# Interface mutations in a nanobody against a DUF2442 protein

A loop proline, flanked by an isoleucine and a leucine, formed the landmark of the site modelled on the target, a DUF2442 domain-containing protein from Selenomonadaceae. A nearby helix and strands contributed further surface.

Target sequence: MMPMLSIKVTKVIPLANLRLLVFFENDVSKLFDVADFIAECPEFELLRDPAIFQMVSVEPGGYGISWTEELDCSEGELWERGTEIPLTAADFEALSEHERKTNMKKAS

Starting nanobody (VHH) sequence: QLQLVESGGGLVQAGGSMRLSCAASRNIGTFVMGWHRQAPGKQRELVAKIILDLIDYADSVKGRFTISRDNTKNTVYLQMNSLKVEDTAVYYCAAVRISSDEFYWGQGTQVTVSS

In silico complex, binder last:
Amino acid sequence: MMPMLSIKVTKVIPLANLRLLVFFENDVSKLFDVADFIAECPEFELLRDPAIFQMVSVEPGGYGISWTEELDCSEGELWERGTEIPLTAADFEALSEHERKTNMKKAS
Amino acid sequence: QLQLVESGGGLVQAGGSMRLSCAASRNIGTFVMGWHRQAPGKQRELVAKIILDLIDYADSVKGRFTISRDNTKNTVYLQMNSLKVEDTAVYYCAAVRISSDEFYWGQGTQVTVSS
């Protein structure tokens, strides 16, 4: 596809098994498999360390994500490589809030 | 893993009704279940979902579509009434369980509404 439209990232959530849940400004969410990314870019091998993987955040302006100053991934790569999932940002927030309240209730 | 298989789509005249089914390969009682659709050249959009204890519909289908589920049959339904040409799309069943990081789409079923 010839037009290079940039779709900004609004939120990123690290998941188990080297996966990311990535939310975009057009209300699309995608699952991104970091293990596949590491296989192509060996310098990212440090991401297999959970302490480093959990450091992920959205870069200023939404132009990608970073784990460290040296380990980052562009919004274009996240969009192109990610697999769309059936979840909106609003749904994620509502489900996470409910789950947190339910787990606190069970633990108490 | 969870497999979702949609059925019940086809050709229907405007003003008609159609019921879609989504058979799941295992128990869906702990999943958020929903229906999405994608018309040609358009982004996939939510149609209806059962989230927590609430049912939510896209504004364009409120009053015409009804989502329901039967956990004993591992099945979710979408009853579509008063169909319009703009309801023409591929309809996808969806399942989400955040506590286990599980997200699934069915393969889709085509609904075509002719005038």
């Amino acid at each position: 596809m010839m037009p290079m439209l940039s779709i900004k990232v609004t939120k990123v959530i690290p998941l188990a098994n080297l996966r990311l849940l990535v939310f975009f400004e057009n209300d699309v969410s995608k699952l991104f498999d970091v293990a596949d990314f590491i296989a192509e870019c060996p310098e990212f091998e440090l991401l297999r360390d959970p302490a480093i993987f959990q450091m992920v955040s959205v870069e200023p302006g939404g132009y990608g994500i970073s784990w460290t100053e040296e380990l980052d991934c562009s919004e274009g790569e996240l969009w192109e490589r990610g697999t769309e999932i059936p979840l909106t940002a609003a749904d994620f927030e509502a489900l996470s809030e409910h789950e947190r309240k339910t787990n606190m209730k069970k633990a108490s | 893993q969870l497999q979702l298989v949609e059925s019940g789509g086809g050709l229907v005249q405007a003003g008609g009704s159609m019921r879609l089914s989504c058979a799941a390969s295992r128990n869906i009682g702990t999943f958020v279940m929903g229906w999405h659709r994608q018309a040609p050249g358009k982004q996939r959009e939510l149609v209806a979902k059962i989230i927590l204890d609430l049912i939510d519909y896209a504004d364009s289908v409120k009053g015409r579509f009804t989502i329901s589920r039967d956990n004993t049959k591992n099945t979710v339904y979408l009853q579509m009434n008063s169909l319009k040409v703009e309801d023409t799309a591929v309809y996808y069943c969806a399942a989400v369980r955040i506590s286990s990081d599980e997200f699934y789409w069915g393969q889709g079923t085509q609904v075509t509404v002719s005038s």

The structures, and whether each mutation raised or lowered binding, were computed predictions with no experimental check. Residues were numbered sequentially along each chain, not by an antibody scheme.

At the start, binder His36, Ala94, Val96 and Trp105 surrounded that proline, target Pro86. Residues from all three binder CDRs met the target helix at Leu95, and binder Lys49 formed a salt bridge with target Asp91. Each candidate was made by mutating the running best and was compared with it. Mutations were carried forward only where stated.

## F103Y

Binder Phe103, in CDR3, rested against target Ile85. Changing it to tyrosine gave a poorer predicted binder than the starting design. The candidate could not be placed reliably on the target, but the added hydroxyl may have been costly to bury against a nonpolar side chain.

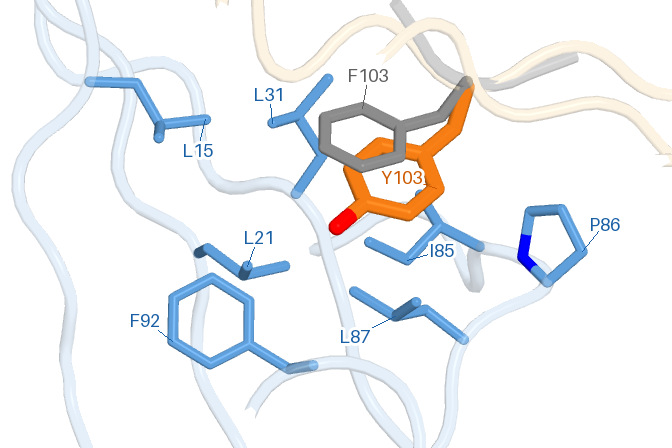
F103Y overlaid on the earlier pose, with the old side chain in gray, the new one in orange and target residues, including Ile85, Pro86 and Leu87, in blue. Each close-up shows one of several predicted models, with close polar atoms joined by dashes; the discussion ignores those that don't recur across predictions.

## D101R

Arginine replaced binder Asp101, a CDR3 residue that touched target Leu15 and hydrogen-bonded through its backbone to target Arg19. The mutation was predicted to be harmful. No dependable pose emerged, although repulsion between the two arginines was a plausible cause.

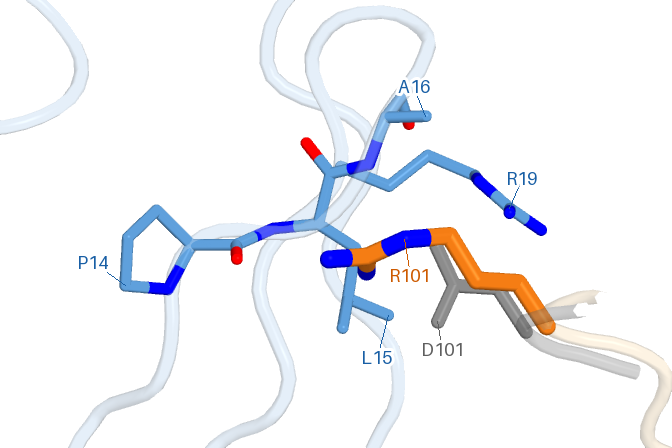
D101R overlaid on the earlier pose, near target Leu15 and Arg19.

## I98V

Binder Ile98, in CDR3, lay against target Phe92 and Leu95. Shortening it to valine produced a better predicted binder, which became the running best. Val98 kept target Phe92 and exchanged Leu95 for Leu21. Elsewhere, binder Gln43 gained a hydrogen bond to target Glu80, and binder Val96 reached target Ile85. The smaller side chain may have let the nanobody settle differently on the site.

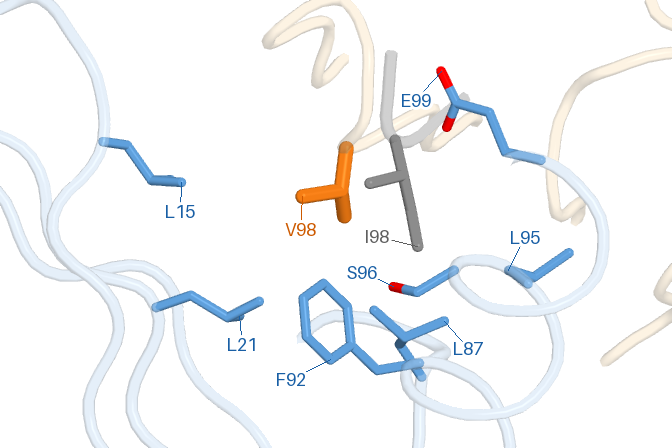
I98V with target Leu21, Phe92 and Leu95.

## F103Y with Val98 present

Tyrosine was again substituted for binder Phe103, which now contacted target Leu15, Leu31 and Ile85. This candidate was a far poorer predicted binder, and its placement was uncertain. Those three aliphatic side chains offered no hydrogen-bond partner for a hydroxyl, which probably favored the plain phenyl ring.

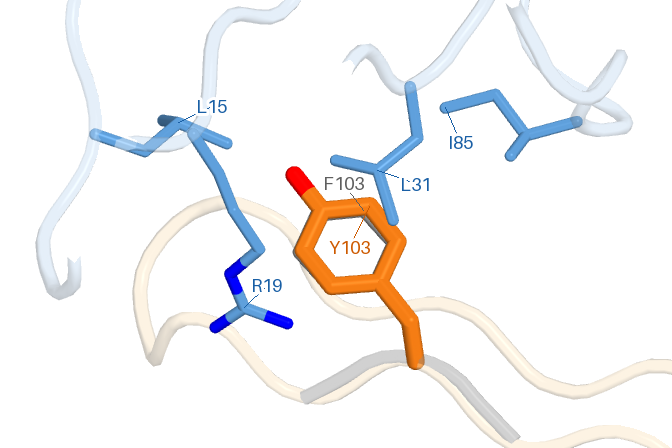
F103Y overlaid on the earlier pose, among target Leu15, Leu31 and Ile85.

## V32F/S99H

Binder Val32, in CDR1, sat against target Pro86 and Leu87, while binder Ser99, in CDR3, only grazed target Glu99. Replacing them with phenylalanine and histidine was predicted to be very harmful. The new contacts could not be established. Either ring might have crowded the interface, and their effects were not separable.

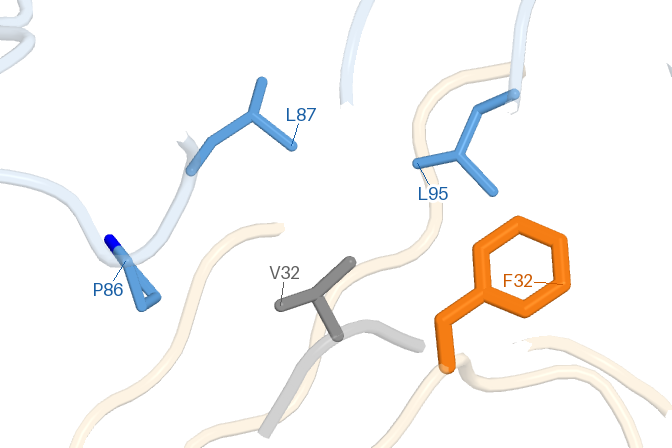
V32F beside target Pro86, Leu87 and Leu95.

## I51N/V96L

Asparagine replaced binder Ile51, a CDR2 residue against target Asp91, and leucine replaced binder Val96, a CDR3 residue against target Ile85 and Pro86. The result was a much poorer predicted binder with no well-defined pose. Lost nonpolar surface at position 51, extra bulk at position 96, or both could have been responsible.

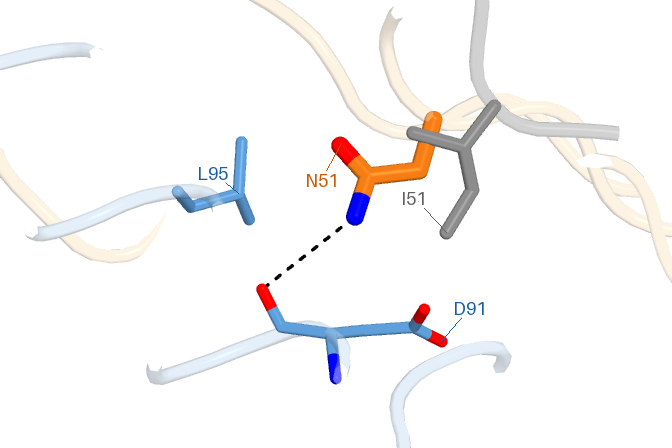
I51N beside target Asp91 and Leu95.

## D101T/F103P

In the running best, binder Asp101 formed a salt bridge with target Arg19, and binder Phe103 covered target Leu15, Leu31 and Ile85. Threonine and proline at these positions were together predicted to be strongly harmful. The complex could not be modelled with confidence. The pair removed a charge and an aromatic ring, and proline may also have distorted the CDR3 backbone.

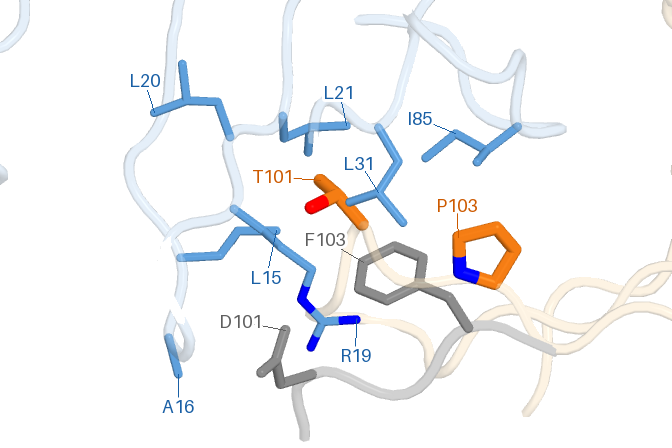
D101T/F103P overlaid on the earlier pose, with target Leu15, Arg19, Leu31 and Ile85.

## S99V

Binder Ser99, in marginal contact with target Glu99, was changed alone to valine. The candidate was a far poorer predicted binder and lacked a reliable pose. So slight a contact did not explain the loss. The CDR3 loop may have needed a small polar residue here to hold its shape.

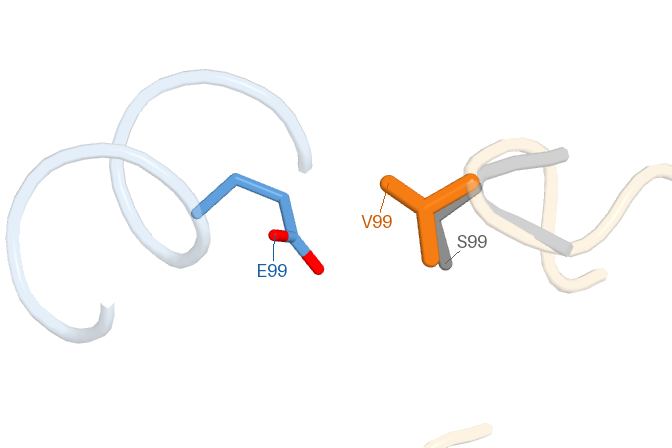
S99V next to target Glu99.

## I51Y/S99N

Tyrosine took the place of binder Ile51, against target Asp91, and asparagine that of binder Ser99, at the edge of target Glu99. This combination was predicted to be very harmful, and the binding geometry remained unresolved. Both side chains grew, so crowding was possible, but neither mutation could be singled out.

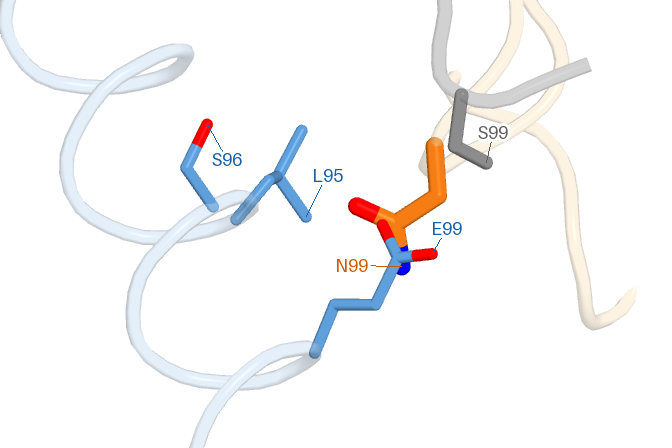
S99N overlaid on the earlier pose, near target Leu95, Ser96 and Glu99.

## V32I/D101L

Binder Val32, on target Pro86 and Leu87, became isoleucine, and binder Asp101, paired with target Arg19, became leucine. A much poorer predicted binder resulted, with no trustworthy contacts to inspect. Leucine could not keep the salt bridge, but the added methyl group at position 32 might equally have caused the loss.

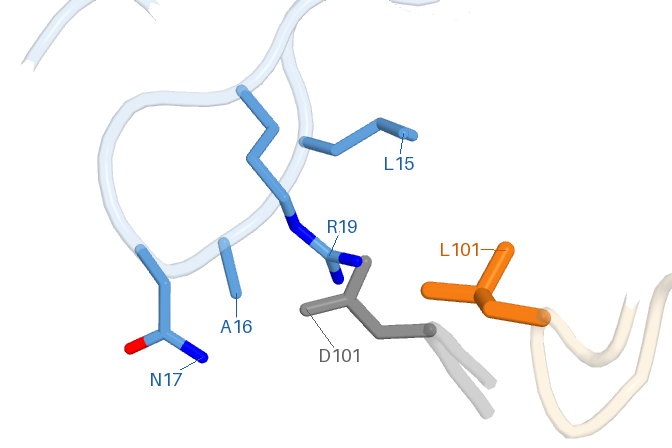
D101L with target Leu15, Ala16 and Arg19.

## A94E/S99N

This candidate put glutamate at binder Ala94, which touched target Pro86 from the base of CDR3, and asparagine at binder Ser99, which brushed target Glu99. The pair was predicted to be severely harmful and yielded no convincing pose. Burying a carboxylate against proline would probably be costly, though losing the serine could also have accounted for the result.

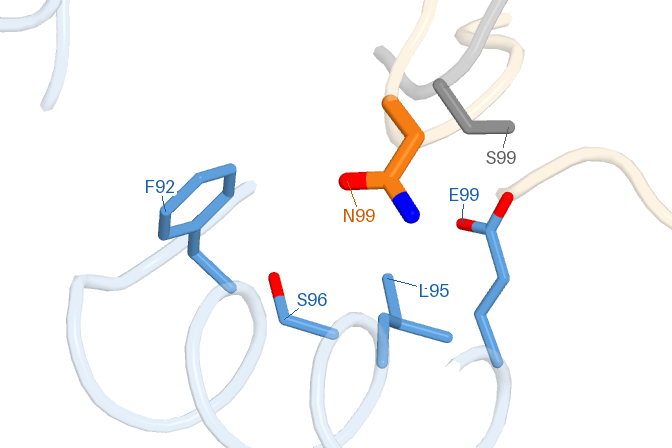
S99N overlaid on the earlier pose, with target Phe92, Leu95 and Glu99.

## L54S/V98I

Binder Leu54, a CDR2 residue without a persistent target contact, became serine, while binder Val98, on target Leu21 and Phe92, reverted to isoleucine. The candidate was a better predicted binder and became the running best, differing from the start only by L54S.

Ile98 kept both partners and added target Leu87, whereas Ser54 also lacked a stable contact. Binder Gln43 gained contact with target Trp79, and binder Asp101 hydrogen-bonded to the backbone of target Ala16. Fuller packing may have helped, but valine had earlier been preferred to isoleucine, so an indirect effect of Ser54 was also plausible.

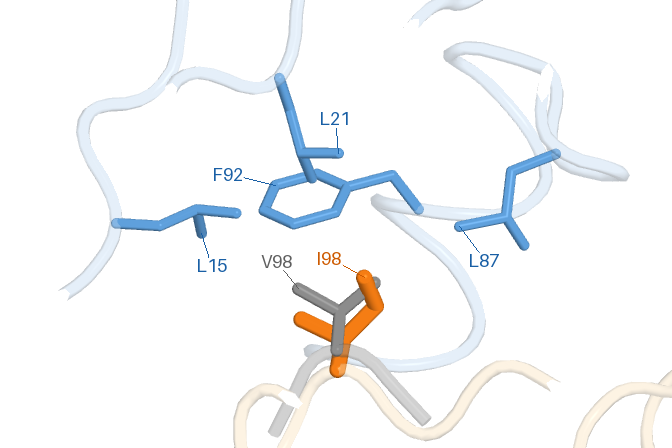
V98I among target Leu21, Leu87 and Phe92.

## D101F

Binder Asp101 now made a salt bridge and a backbone hydrogen bond to target Arg19, besides its bond to the backbone of target Ala16. Substituting phenylalanine gave a far better predicted binder, which was carried forward as the running best.

Phe101 lay against target Leu15, and the pose shifted. Binder Arg44 gained a salt bridge with target Glu84, and binder Ile98 reached target Leu95 and Ser96. Binder Val32 left target Pro86 and Leu87, and binder His36 left target Glu84. An aromatic ring on leucine, together with the new seating, apparently outweighed the lost polar bonds. Leucine at position 101 had been tried only alongside V32I, so whether the ring itself was necessary remained open.

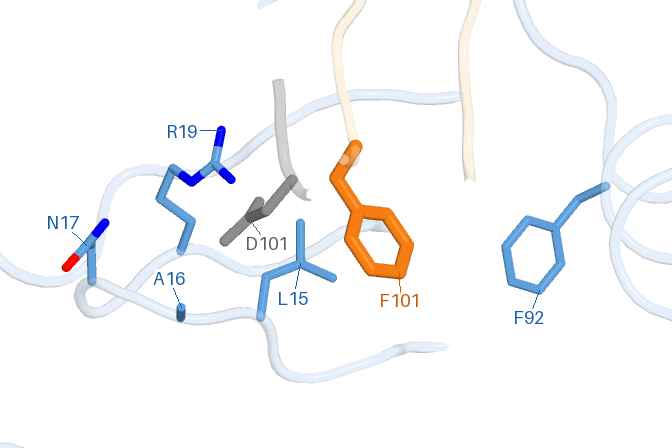
D101F with target Leu15, Ala16, Arg19 and Phe92.

## L52Y

Binder Leu52, in CDR2, nestled against Ala94, Leu95 and His98 of the target helix. Tyrosine here was predicted to be very harmful. Tyr52 retained target Leu95 and His98 and hydrogen-bonded to target Glu99, but the pose moved. Contacts were gained at target Ile85 and Pro86, while binder Arg44 lost its salt bridge, binder Val32 lost target Leu95, and binder Ile98 lost target Leu87. Accommodating the longer side chain probably cost more than its hydrogen bond returned.

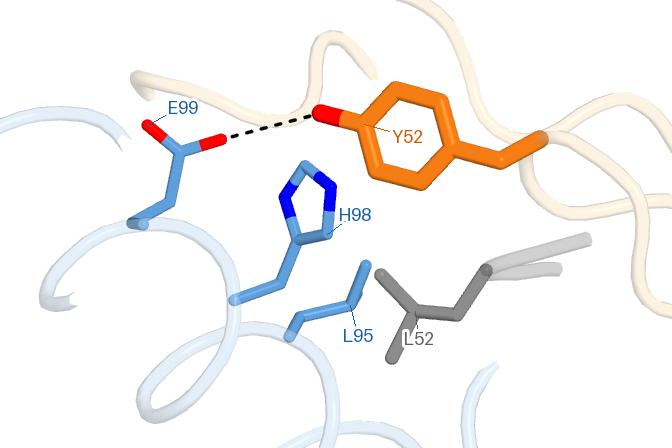
L52Y near target Leu95, His98 and Glu99, with the old binder overlaid on the new pose.

## I98V with Ser54 and Phe101 present

Binder Ile98, now spanning target Leu87, Phe92, Leu95, Ser96 and Glu99, was again shortened to valine. The mutation was predicted to be harmless but brought no clear gain, so the running best kept isoleucine. Val98 held target Leu87, Phe92 and Leu95, and binder Ser99 picked up packing against target Glu99. Either branched side chain seemed sufficient for this hydrophobic patch.

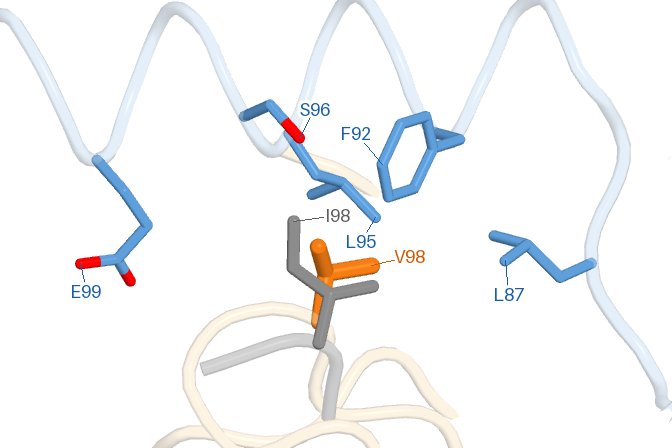
I98V among target Leu87, Phe92 and Leu95.

## L52A

Binder Leu52, against target Ala94, Leu95 and His98, was trimmed to alanine. This made a far poorer predicted binder. Ala52 had no lasting target contact, binder Ile51 lost target Asp91, and binder Ile98 lost target Ser96 and Glu99. Taken with the tyrosine result, this suggested that leucine had a suitable size to brace the nanobody on the helix.

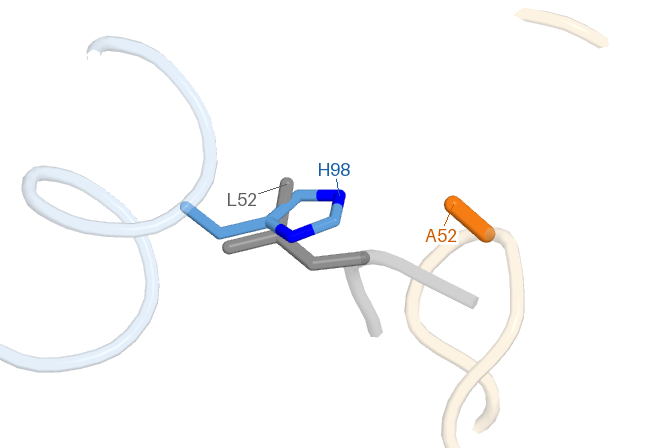
L52A near target His98, with the old binder overlaid on the new pose.

## I51G

Glycine replaced binder Ile51, which contacted target Asp91 and Leu95. Removing the side chain was predicted to be harmful. Gly51 made no consistent contact, and neighboring binder Leu52 lost its hold on the helix, although binder Gln43 gained contacts with target Asn26 and Val28. Lost packing and a more flexible backbone may have loosened CDR2.

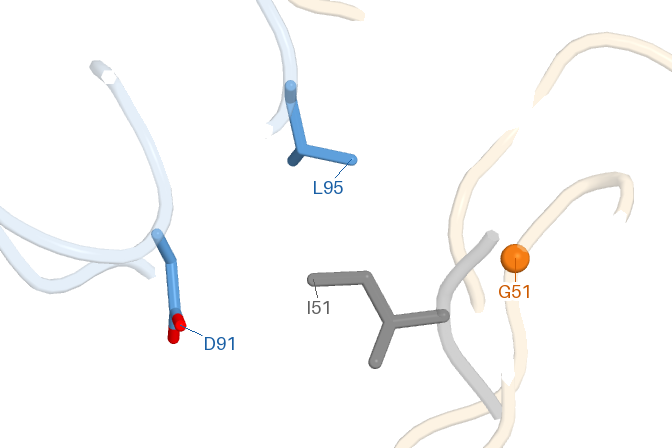
I51G with target Asp91 and Leu95.

## A95F

Binder Ala95, in CDR3, made only glancing contact with target Pro86. With phenylalanine there, the candidate was a poorer predicted binder. The ring likewise only skimmed the proline. Binder Phe103 gained target Pro86, but binder Leu52 lost target Ala94, and binder Ile98 lost target Leu87 and Ser96. The bulk probably acted indirectly, by disturbing the nanobody's own packing.

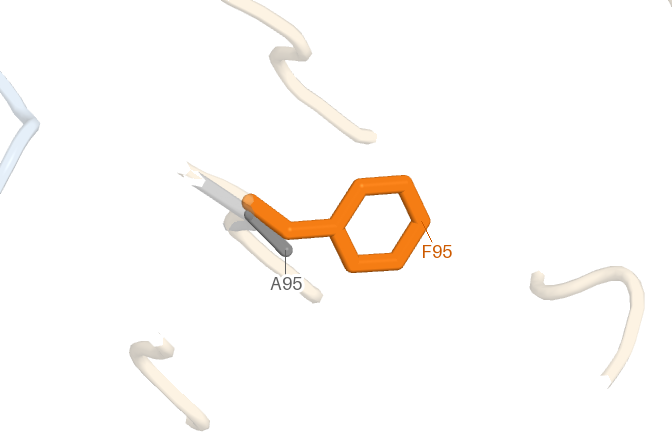
A95F, with no target residue near enough to be drawn.

## V32I

Binder Val32, now against target Leu95, was changed alone to isoleucine. The extra methyl group was predicted to be strongly harmful. Ile32 only brushed target Leu87 and Leu95, while binder Leu52 lost target Ala94 and binder Ile98 lost target Phe92 and Ser96. A tight size limit at position 32 would fit this result and both earlier candidates that enlarged it.

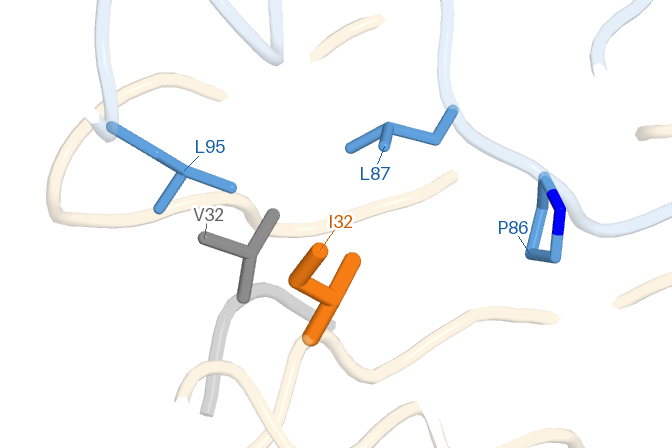
V32I beside target Pro86, Leu87 and Leu95.

## The final design: L54S/D101F

The overall best carried L54S/D101F, with position 98 back at its original isoleucine. It was a far better predicted binder than the starting nanobody, and its interface was modelled with confidence.

Final sequence: QLQLVESGGGLVQAGGSMRLSCAASRNIGTFVMGWHRQAPGKQRELVAKIILDSIDYADSVKGRFTISRDNTKNTVYLQMNSLKVEDTAVYYCAAVRISSFEFYWGQGTQVTVSS

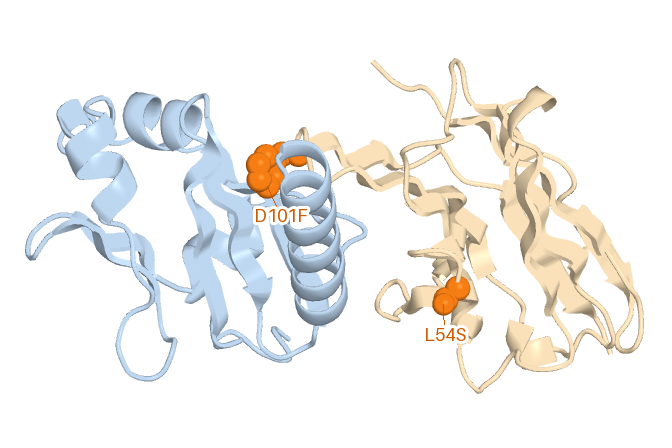
The final complex, with the target in pale blue, the binder in pale orange and the side chains changed by L54S/D101F as orange spheres.

## What the predictions favored

The predictions favored a closely fitted, mostly hydrophobic surface. At the target loop, binder His36, Ala94, Val96 and Trp105 enclosed Pro86, and binder Phe103 covered target Ile85 and Leu87. At the target helix, they favored medium-sized aliphatic binder residues: valine at 32, isoleucine at 51, leucine at 52, and isoleucine or valine at 98. Beside target Leu15, phenylalanine at binder position 101 gave the largest predicted gain.

Polar contacts accompanied this packing. Binder Arg44 and Lys49 formed salt bridges with target Glu84 and Asp91, respectively, and binder Trp105 hydrogen-bonded to the backbone of target Glu84, although none of these was probed by mutation. Binder Ser99, whose backbone bonded to target Glu99, was best left as serine.

The predictions argued against enlarging binder Val32 or Ala95, truncating Ile51 or Leu52, and placing tyrosine at 52 or 103, valine at 99 or arginine at 101. Glutamate at 94, leucine at 96 and proline at 103 appeared only in pairs predicted to be harmful, so the case against each was less certain.